The surface covered by the nanobody lay on the CRISPR-associated exonuclease Cas4 from Thermofilaceae, or possibly on one domain of that protein. It was formed by several helices and their neighbouring loops, and mixed nonpolar side chains with positively charged ones. Every structure and binding outcome described here was computed, and none was measured.

Target sequence: MSLYSLEELDLLPVVLLKEYAYCPRYAYFQFRVGGEYATPSMLVASELGAPDFEVPDGWEAYRSVYVKSRALGLHGFADAVLKRGGLVRVVEAKALTRVTRRSLFGRARHVLVQAVAYALLAEETLKATADAVIVLGSEGRVEVRVTPALRSYVVSLASSMRRSLASPEPPPRVQSWKCGYCYYRRLCRQLMP

Starting nanobody: QVQLVESGGGLVQAGGSLRLSCAASGLTFVLHDLGWFRQAPGKEREFVAAINPFGETDYADSVKGRFTISRDNSKNTQYLQMNSLKPEDTAVYYCAADPGGGGFFGDDPDYWGQGTQVTVSS

This is the structural model for those sequences.
């Protein structure tokens, strides 16, 4: 008889957490129905290209870095990790997204979540401290400190996602500007509100 | 079923204070952006205050320094402390919640309360 819960046996991709931050139902459909669901082997290499910024003096850059955390139940490939001694900084590149600090704490929060999740995973995997994340957009470069509040938010979100995905019922529908672009729009409307 | 329920509205003299509360059922606030809007008769609904899960706050210029938004995730409740009230603050106040960053940044929040009347007399 198995002694492990689903959460202990399967690591979920950070990309799914990003989708959950974007819309809980979208992530549920990704996980349960498939289509656009990213597995560890399906993490898109095209987004793992070279970050287009100068590496600061004393830092080394590593690309396509696999990171995981059993405690968070997450894994994935960070686009780049900058390392200096015991410090790391995760770089998340979004070639088609304009980024500002306001957008990362607002409408593009799912991108910030993705970057910070990788940072938390990198701490465990590389036995280092992540003091900041860097998000590179089509326009803009934003460095965000990994504060205790931001850590707590991402940890809580990961826990919330895992509970949601284990449920036989999809999470409640949340209507927003995002619904106009949703891959699962028809399926979502066919299910309970 | 999601419900947001405001309380604490009423009649108060200018210069006085009120504390509005908003409790949620069917929705857990901890991961939501929270906030308040208000609408006076014959005027458009306007933004008052917001607080995100990270504790960052934003206020309309007309209330900055006088109003303070806060949240208590353990009670699934947000609060608006309104000090130094003016007759111009008279309005129906609506609490609101948004799951993901757009609702206080140009879009309307996803969830709304029914509103509570605040009347500030001269």
């Amino acid at each position: 008889m198995s002694l492990y819960s689903l959460e202990e046996l399967d690591l979920l991709p950070v990309v799914l957490l990003k989708e959950y931050a974007y819309c809980p139902r979208y992530a549920y459909f990704q996980f349960r129905v498939g289509g656009e669901y990213a597995t560890p082997s399906m993490l898109v290499a095209s987004e793992l290209g070279a970050p287009d910024f100068e590496v600061p003096d004393g830092w080394e850059a590593y690309r396509s870095v696999y990171v995981k955390s059993r405690a968070l139940g997450l894994h994935g490939f960070a686009d780049a990790v900058l390392k200096r001694g015991g410090l790391v900084r995760v770089v998340e590149a979004k070639a088609l997204t304009r980024v500002t600090r306001r957008s990362l704490f607002g409408r593009a929060r799912h991108v910030l979540v993705q970057a910070v999740a990788y940072a938390l995973l990198a701490e465990e995997t590389l036995k280092a401290t992540a003091d900041a994340v860097i998000v590179l957009g089509s326009e803009g470069r934003v460095e965000v400190r990994v504060t205790p509040a931001l850590r707590s938010y991402v940890v809580s979100l990961a826990s919330s996602m895992r509970r949601s995905l284990a449920s036989p019922e999809p999470p409640p529908r949340v209507q927003s500007w995002k619904c106009g672009y949703c891959y699962y729009r028809r399926l979502c409307r066919q299910l309970m509100p | 079923q999601v419900q947001l329920v405001e309380s604490g509205g009423g009649l108060v003299q200018a210069g006085g204070s009120l504390r509005l509360s908003c409790a949620a059922s069917g929705l857990t606030f901890v991961l939501h952006d929270l906030g308040w809007f208000r609408q006076a008769p014959g005027k458009e609904r306007e933004f008052v205050a917001a607080i995100n899960p990270f504790g960052e706050t934003d206020y309309a210029d007309s209330v900055k320094g006088r109003f303070t938004i806060s949240r208590d995730n353990s009670k699934n409740t947000q609060y608006l402390q309104m000090n130094s009230l003016k007759p111009e603050d008279t309005a129906v106040y609506y609490c609101a919640a948004d799951p993901g960053g757009g609702g206080f940044f140009g879009d309307d929040p996803d969830y709304w309360g029914q509103g509570t009347q605040v009347t500030v007399s001269s």

Residues are numbered sequentially along each chain, without an antibody numbering scheme. In the starting model, binder L31 in CDR1 lay against target Y153, S156 and L157, while binder D33 formed a salt bridge with target R109. In CDR2, P53 and F54 also met the target's Y153, and E56 paired with the target's R101. CDR3 reached target V174 through P99 and D110. Each mutant was built from and compared with the reference, meaning the best design so far, initially this nanobody.

## Mutant 1: F54Y, D107A

With F54Y in CDR2 and D107A in CDR3, predicted binding was much weaker. Binder F54 had sat among target F105, R109, L150 and Y153, and binder D107 had paired with target R107 and rested on W177. The mutant could not be placed reliably. A hydroxyl in a largely nonpolar pocket, the loss of a charge pair, or both may have been responsible.

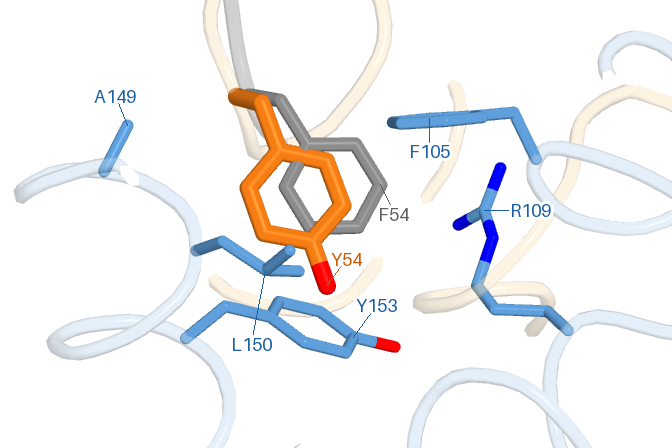
F54Y overlaid on the reference pose near target F105, R109, L150 and Y153, with the old side chain gray, the new one orange and target residues blue. In every panel, a dashed line is a polar contact in that particular model; the discussion ignores those that don't recur across predictions.

## Mutant 2: P53V, D58E, G100D

P53V and D58E in CDR2, together with G100D in CDR3, weakened predicted binding. In the reference, binder P53 lay on target Y153, G100 only brushed target G106 and K178, and D58 had no consistent partner. No dependable pose emerged, so the contacts offered no explanation.

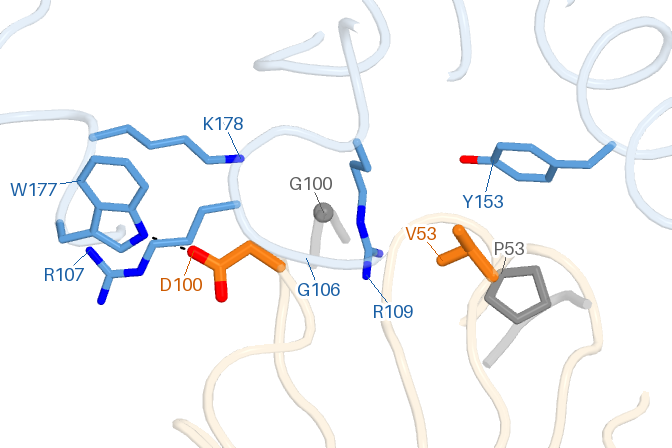
G100D and P53V beside target G106, R109, Y153 and K178.

## Mutant 3: L31V, D33E, D110Q

Predicted binding fell sharply with L31V and D33E in CDR1 and D110Q in CDR3. Binder L31 had covered the helix bearing target Y153, D33 had paired with target R109, and D110 had touched target V174. The new pose was uncertain. Valine may have been too short to reach the helix, or glutamate, although still acidic, too long for the original salt bridge geometry.

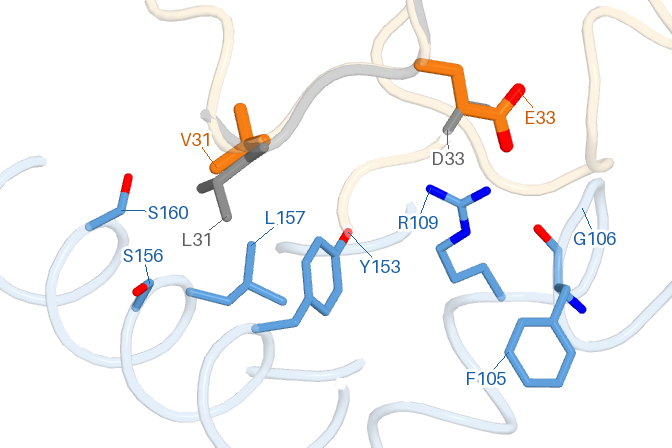
L31V and D33E overlaid on the reference pose near target R109, Y153, S156 and L157.

## Mutant 4: L31I, P53V, G100D

Combining L31I, P53V and G100D, one in each CDR, made predicted binding much stronger. The pose shifted, taking binder I31 from the Y153 helix to target P24. Binder V30 now lay on target Y153 and hydrogen-bonded to it through the backbone, while binder T28 joined the contact with P24. Binder V53 added target R109 to its contact with Y153, and D100 settled against target S176 and W177, the latter released by binder D107.

All three mutations were carried into the new reference. Mutant 2 had shared two of them, with D58E in place of L31I, so their effect evidently depended on context.

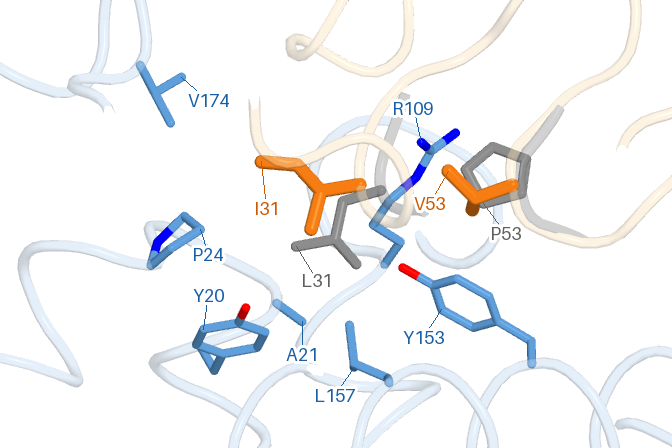
L31I and P53V near target P24, R109 and Y153, with the old binder overlaid on the new pose.

## Mutant 5: T28N, P99Y, G101K

T28N in CDR1, with P99Y and G101K in CDR3, gave much weaker predicted binding. Where binder P99 had touched only target V174, tyrosine also reached P24 and L157 and hydrogen-bonded to the backbone of target Y20. Binder K101 met target S176, and binder D100 gained a salt bridge with target K178. However, position 28 left target P24 and binder V30 lost its hydrogen bond to Y153. These CDR1 losses may have outweighed the CDR3 gains.

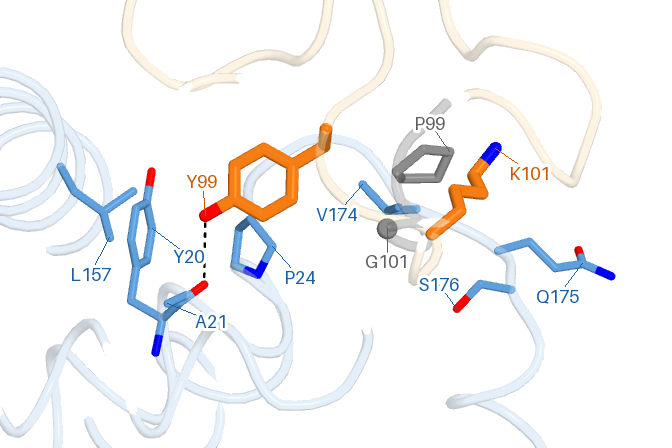
P99Y and G101K beside target Y20, P24, V174 and S176.

## Mutant 6: T28N, V30A, G101K

Predicted binding was far weaker for T28N, V30A and G101K. Binder T28 had rested on target P24 and V30 on target Y153, S156 and L157, whereas G101 had only skimmed the target. No reliable pose was found, but altering both CDR1 contacts at once plausibly left that loop poorly supported.

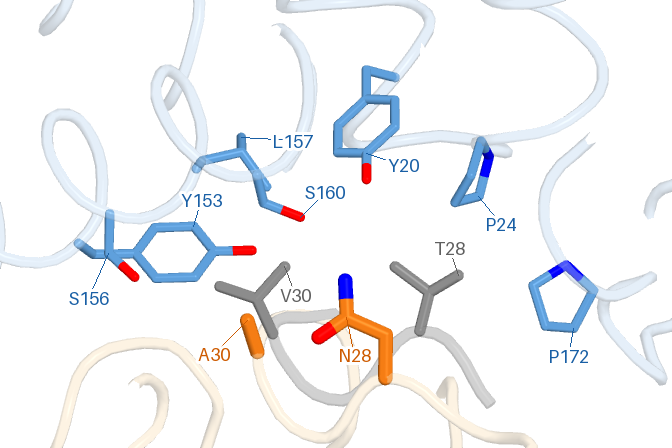
V30A and T28N overlaid on the reference pose near target P24, Y153, S156 and L157.

## Mutant 7: V30R, D110S, Y111S

V30R in CDR1, accompanied by D110S and Y111S in CDR3, greatly weakened predicted binding. Binder D110 and Y111 had merely grazed the loop around target Q175, while V30 had fitted closely against the Y153 helix. A long, charged arginine may have suited that spot poorly, although the mutant's placement was too uncertain to show this.

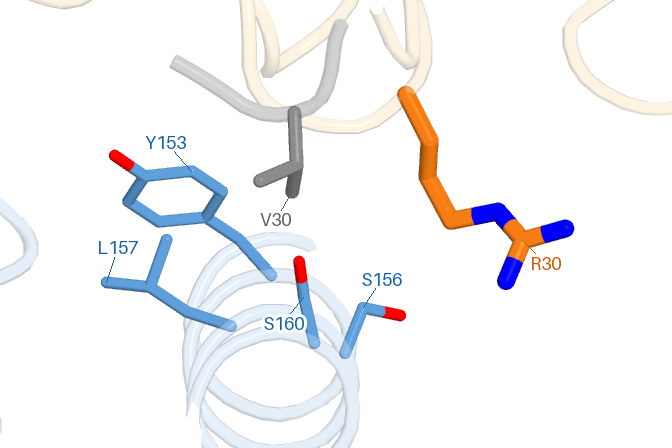
V30R beside target Y153, S156, L157 and S160.

## Mutant 8: V30A, E56I, D100G

The set V30A, E56I and D100G produced much weaker predicted binding. Binder A30 hardly reached the Y153 helix, and I31 returned there as the pose shifted. Binder I56 still touched target F105 but could not replace the glutamate's salt bridge with target R101. Glycine at binder position 100 gave up target S176 and W177, and the contacts of binder T28 and I31 with P24 and of V53 with R109 also disappeared. The losses were too widespread to assign to one mutation.

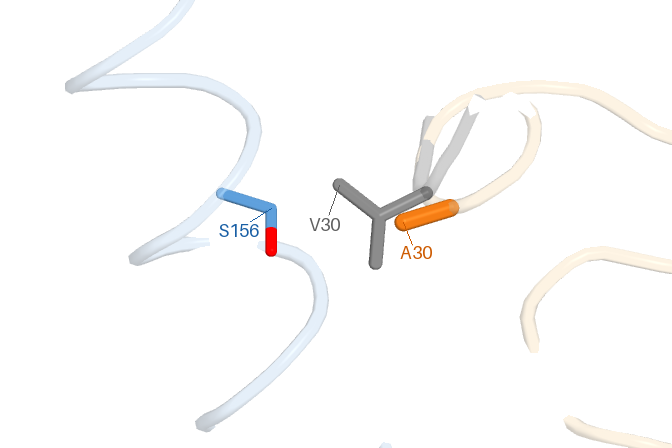
V30A near target S156, with the old binder overlaid on the new pose.

## Mutant 9: V30A, P99Y, G101K

Predicted binding became stronger with V30A, P99Y and G101K. The pose shifted, and as the smaller A30 withdrew from the helix, binder I31 moved from target P24 to S156 and L157. Binder Y99 spread over target A21, P24 and V174 and hydrogen-bonded to the backbone of Y20, a combination suited to a ring with a polar tip. Binder K101 lay on target S176 and formed hydrogen bonds with Q175 and W177. Binder D100 gained contact with target R109, while E56 loosened from target F105.

This mutant became the reference. Each of its mutations had appeared in a weaker design, suggesting that they worked in combination, perhaps because Y99 covered the P24 patch vacated by CDR1.

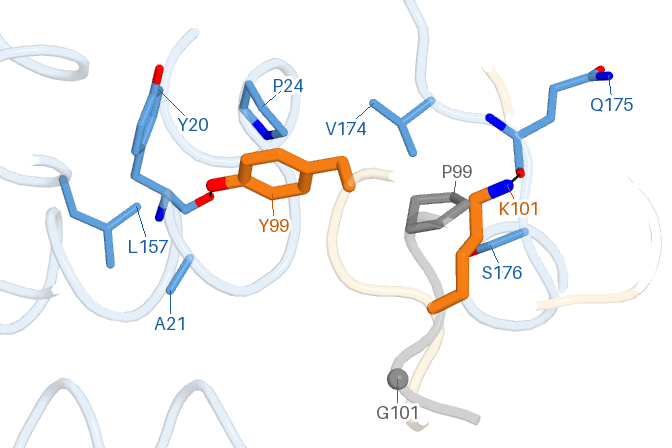
P99Y and G101K beside target Y20, A21, P24, V174, Q175 and S176.

## Mutant 10: T28N, F105L

T28N in CDR1 and F105L in CDR3 strengthened predicted binding. Binder T28 had by then only brushed target R163, and neither N28 nor either residue at binder position 105 made a steady contact. Elsewhere, binder G103 gained a backbone hydrogen bond to target R109, while K101 lost its bonds to target Q175 and W177. The benefit may have come indirectly from a resettling of CDR3. Both mutations were kept in the reference.

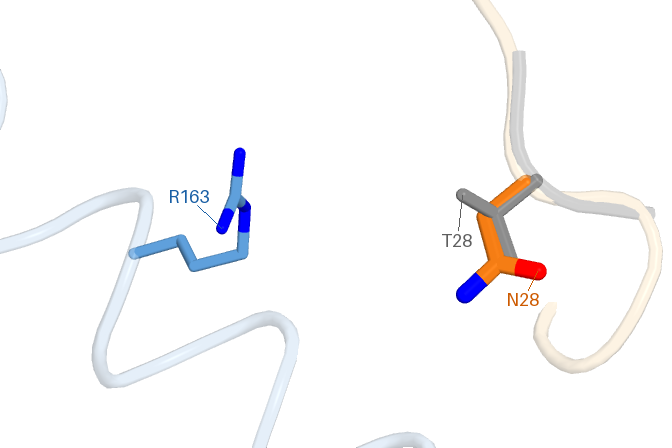
T28N near target R163.

## Mutant 11: F54Y, Y99D, G102R

Much weaker predicted binding followed F54Y, Y99D and G102R. Binder F54 had filled its pocket, now including target L112, and Y99 had covered target A21, P24 and V174. Binder G102 had lightly touched target G106 and R107. The mutant had no trustworthy pose. Making both aromatic sites more polar while placing arginine near a basic loop offered several possible causes.

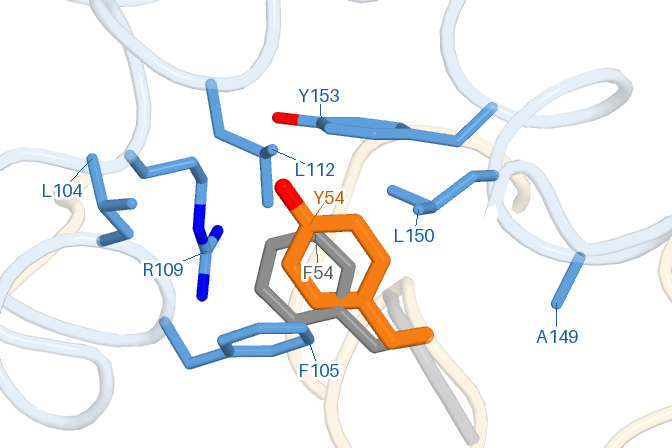
F54Y overlaid on the reference pose among target F105, R109, L112, L150 and Y153.

## Mutant 12: D100E, D110N

The conservative CDR3 pair D100E and D110N left predicted binding weaker. Binder D100 had formed salt bridges with both target R109 and K178, but glutamate kept only the one to K178. Binder position 110 remained marginal, and K101 regained its hydrogen bond to target Q175. The shorter acid therefore seemed better placed between the two basic residues.

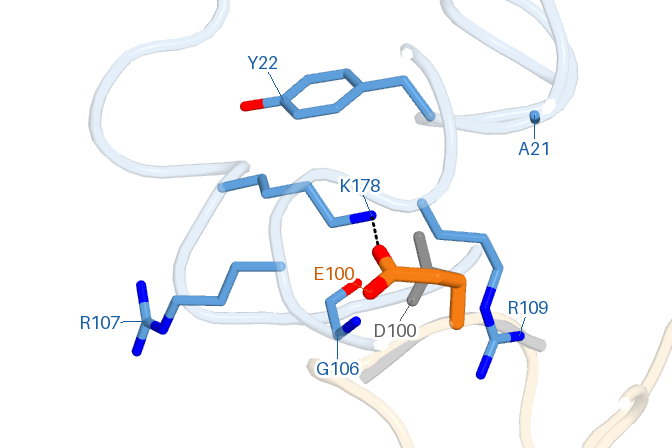
D100E beside target R109 and K178.

## Mutant 13: D33E, F54E, D110Y

With D33E, F54E and D110Y, predicted binding dropped steeply. The nanobody adopted a different pose, in which binder E33 lacked the aspartate's salt bridge with target R109 and E54 had no steady contact. Binder Y110 gained a footing on target V174, but this apparently could not offset the lost charge pair and aromatic packing.

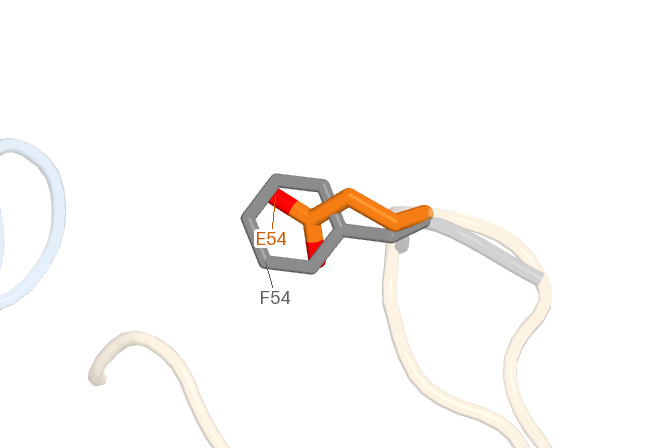
F54E with the old binder overlaid on the new pose, and no target residue near enough to draw.

## Mutant 14: D33Q, F54L, Y99F

D33Q, F54L and Y99F together made predicted binding far weaker. Glutamine removed the charge that had paired with target R109, leucine offered less surface to the pocket by target Y153, and phenylalanine lacked the hydroxyl for bonding to the backbone of target Y20. Without a reliable pose, these possible costs could not be separated.

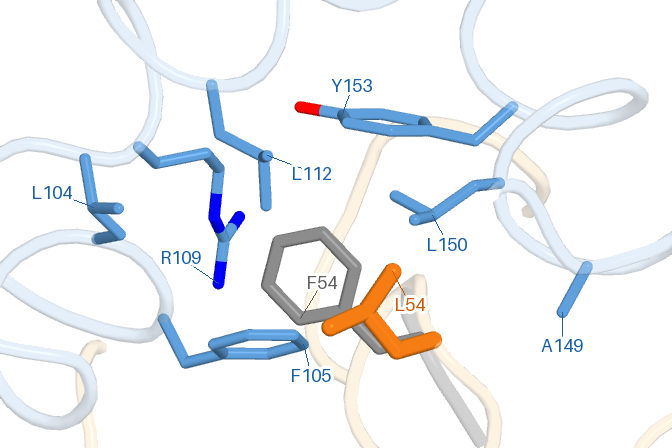
F54L overlaid on the reference pose among target F105, R109, L112, L150 and Y153.

## Mutant 15: G102R, Y111N

Predicted binding was much weaker after G102R and Y111N in CDR3. The original residues had only skimmed the target, G102 at G106 and R107 and Y111 at P172, and neither replacement held a contact. As the pose shifted, binder V53 left target R109, and Y99 lost target A21 and its bond to Y20. The replaced residues may have helped to shape CDR3, or the arginine may have been repelled by nearby positive charge.

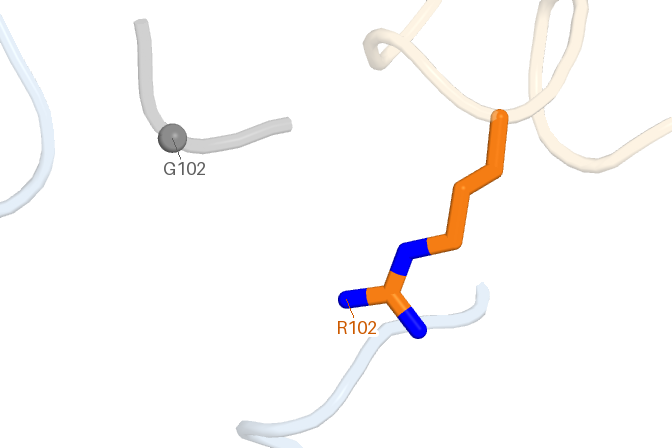
G102R with the old binder overlaid on the new pose, and no target residue near enough to draw.

## Mutant 16: V53I, Y99R

Introducing V53I and Y99R weakened predicted binding greatly. Binder I53 retained the valine's contacts with target R109 and Y153, but R99 only grazed target P24 and lost the tyrosine's hydrogen bonds. The pose shifted, and binder D100 parted from target K178. The likelier cause was the flexible, charged arginine on a mostly nonpolar patch.

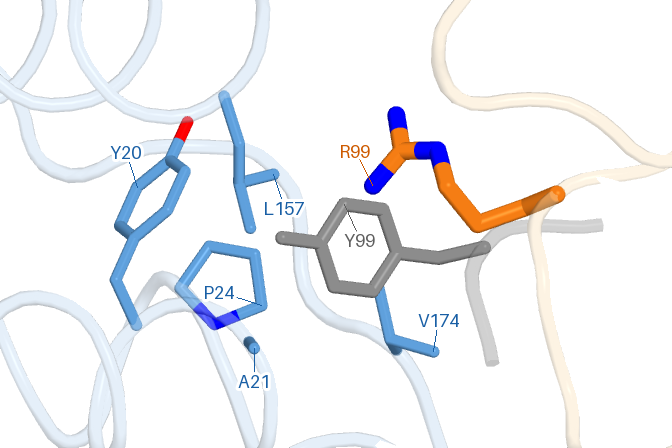
Y99R beside target Y20, A21, P24 and V174.

## Mutant 17: A30R, D33N, G102N

A30R, D33N and G102N led to far weaker predicted binding. Binder A30 and G102 had made only light contacts, near target Y153 and G106 respectively, whereas D33 had paired with target R109. The pose was unresolved, so neutralising the aspartate and enlarging the two small residues all remained possible causes.

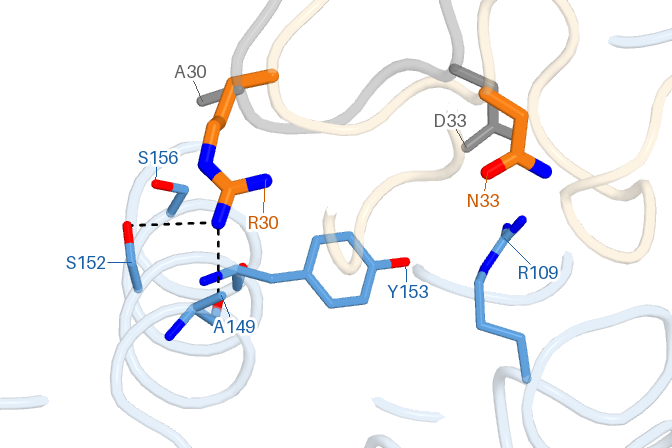
A30R and D33N beside target R109, Y153 and S156.

## Mutant 18: E56I, K101A, G102N

For E56I, K101A and G102N, predicted binding was weaker. Binder I56 sat more closely on target F105 than glutamate had, position 101 moved from target S176 to G106, and N102 stayed peripheral. Meanwhile, target R109 lost its packing with binder V53 and D100 and its salt bridge with D100, which probably outweighed the added nonpolar contact.

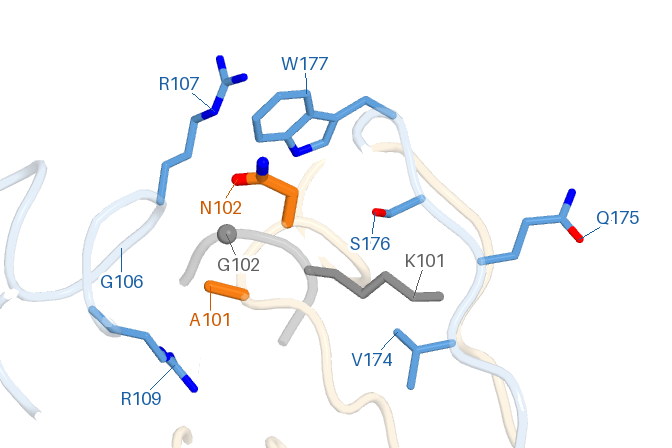
K101A and G102N beside target G106, R107, S176 and W177.

## What the target asked of a binder

Mutant 10 was the best design overall, with a confidently modelled interface and much stronger predicted binding than the starting nanobody. It carried T28N, V30A, L31I, P53V, P99Y, G100D, G101K and F105L.

Final nanobody: QVQLVESGGGLVQAGGSLRLSCAASGLNFAIHDLGWFRQAPGKEREFVAAINVFGETDYADSVKGRFTISRDNSKNTQYLQMNSLKPEDTAVYYCAADYDKGGFLGDDPDYWGQGTQVTVSS

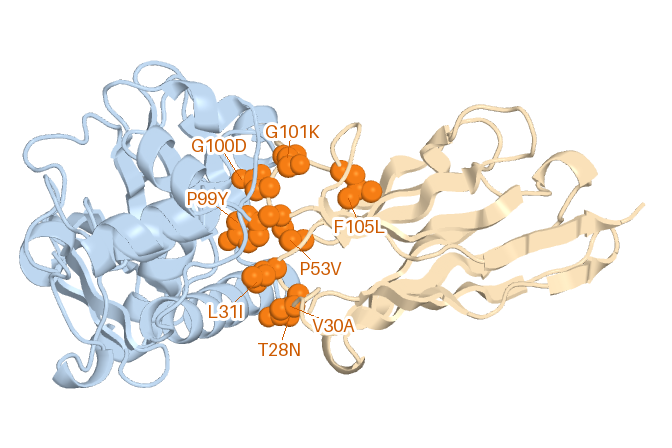
The final complex, with the target pale blue, the binder pale orange and side chains differing from the start shown as orange spheres.

Because the mutations were made in groups, preferences at single positions remained inferences. The predictions favoured nonpolar cover for the helical face around target Y153, supplied by branched side chains at binder positions 31 and 53 and by phenylalanine at 54. They also favoured tyrosine at binder position 99, with its ring on target A21, P24 and V174 and its hydroxyl available to the backbone of Y20.

The basic part of the site was best served by short acids, with binder D33 paired to target R109 and binder D100 to both R109 and K178. Binder K101 against target S176 and the backbone of binder G103 at R109 completed the interface. The predictions disfavoured designs that lengthened or neutralised those aspartates, replaced F54, put a charge at position 99, introduced arginine at position 30 or enlarged G102.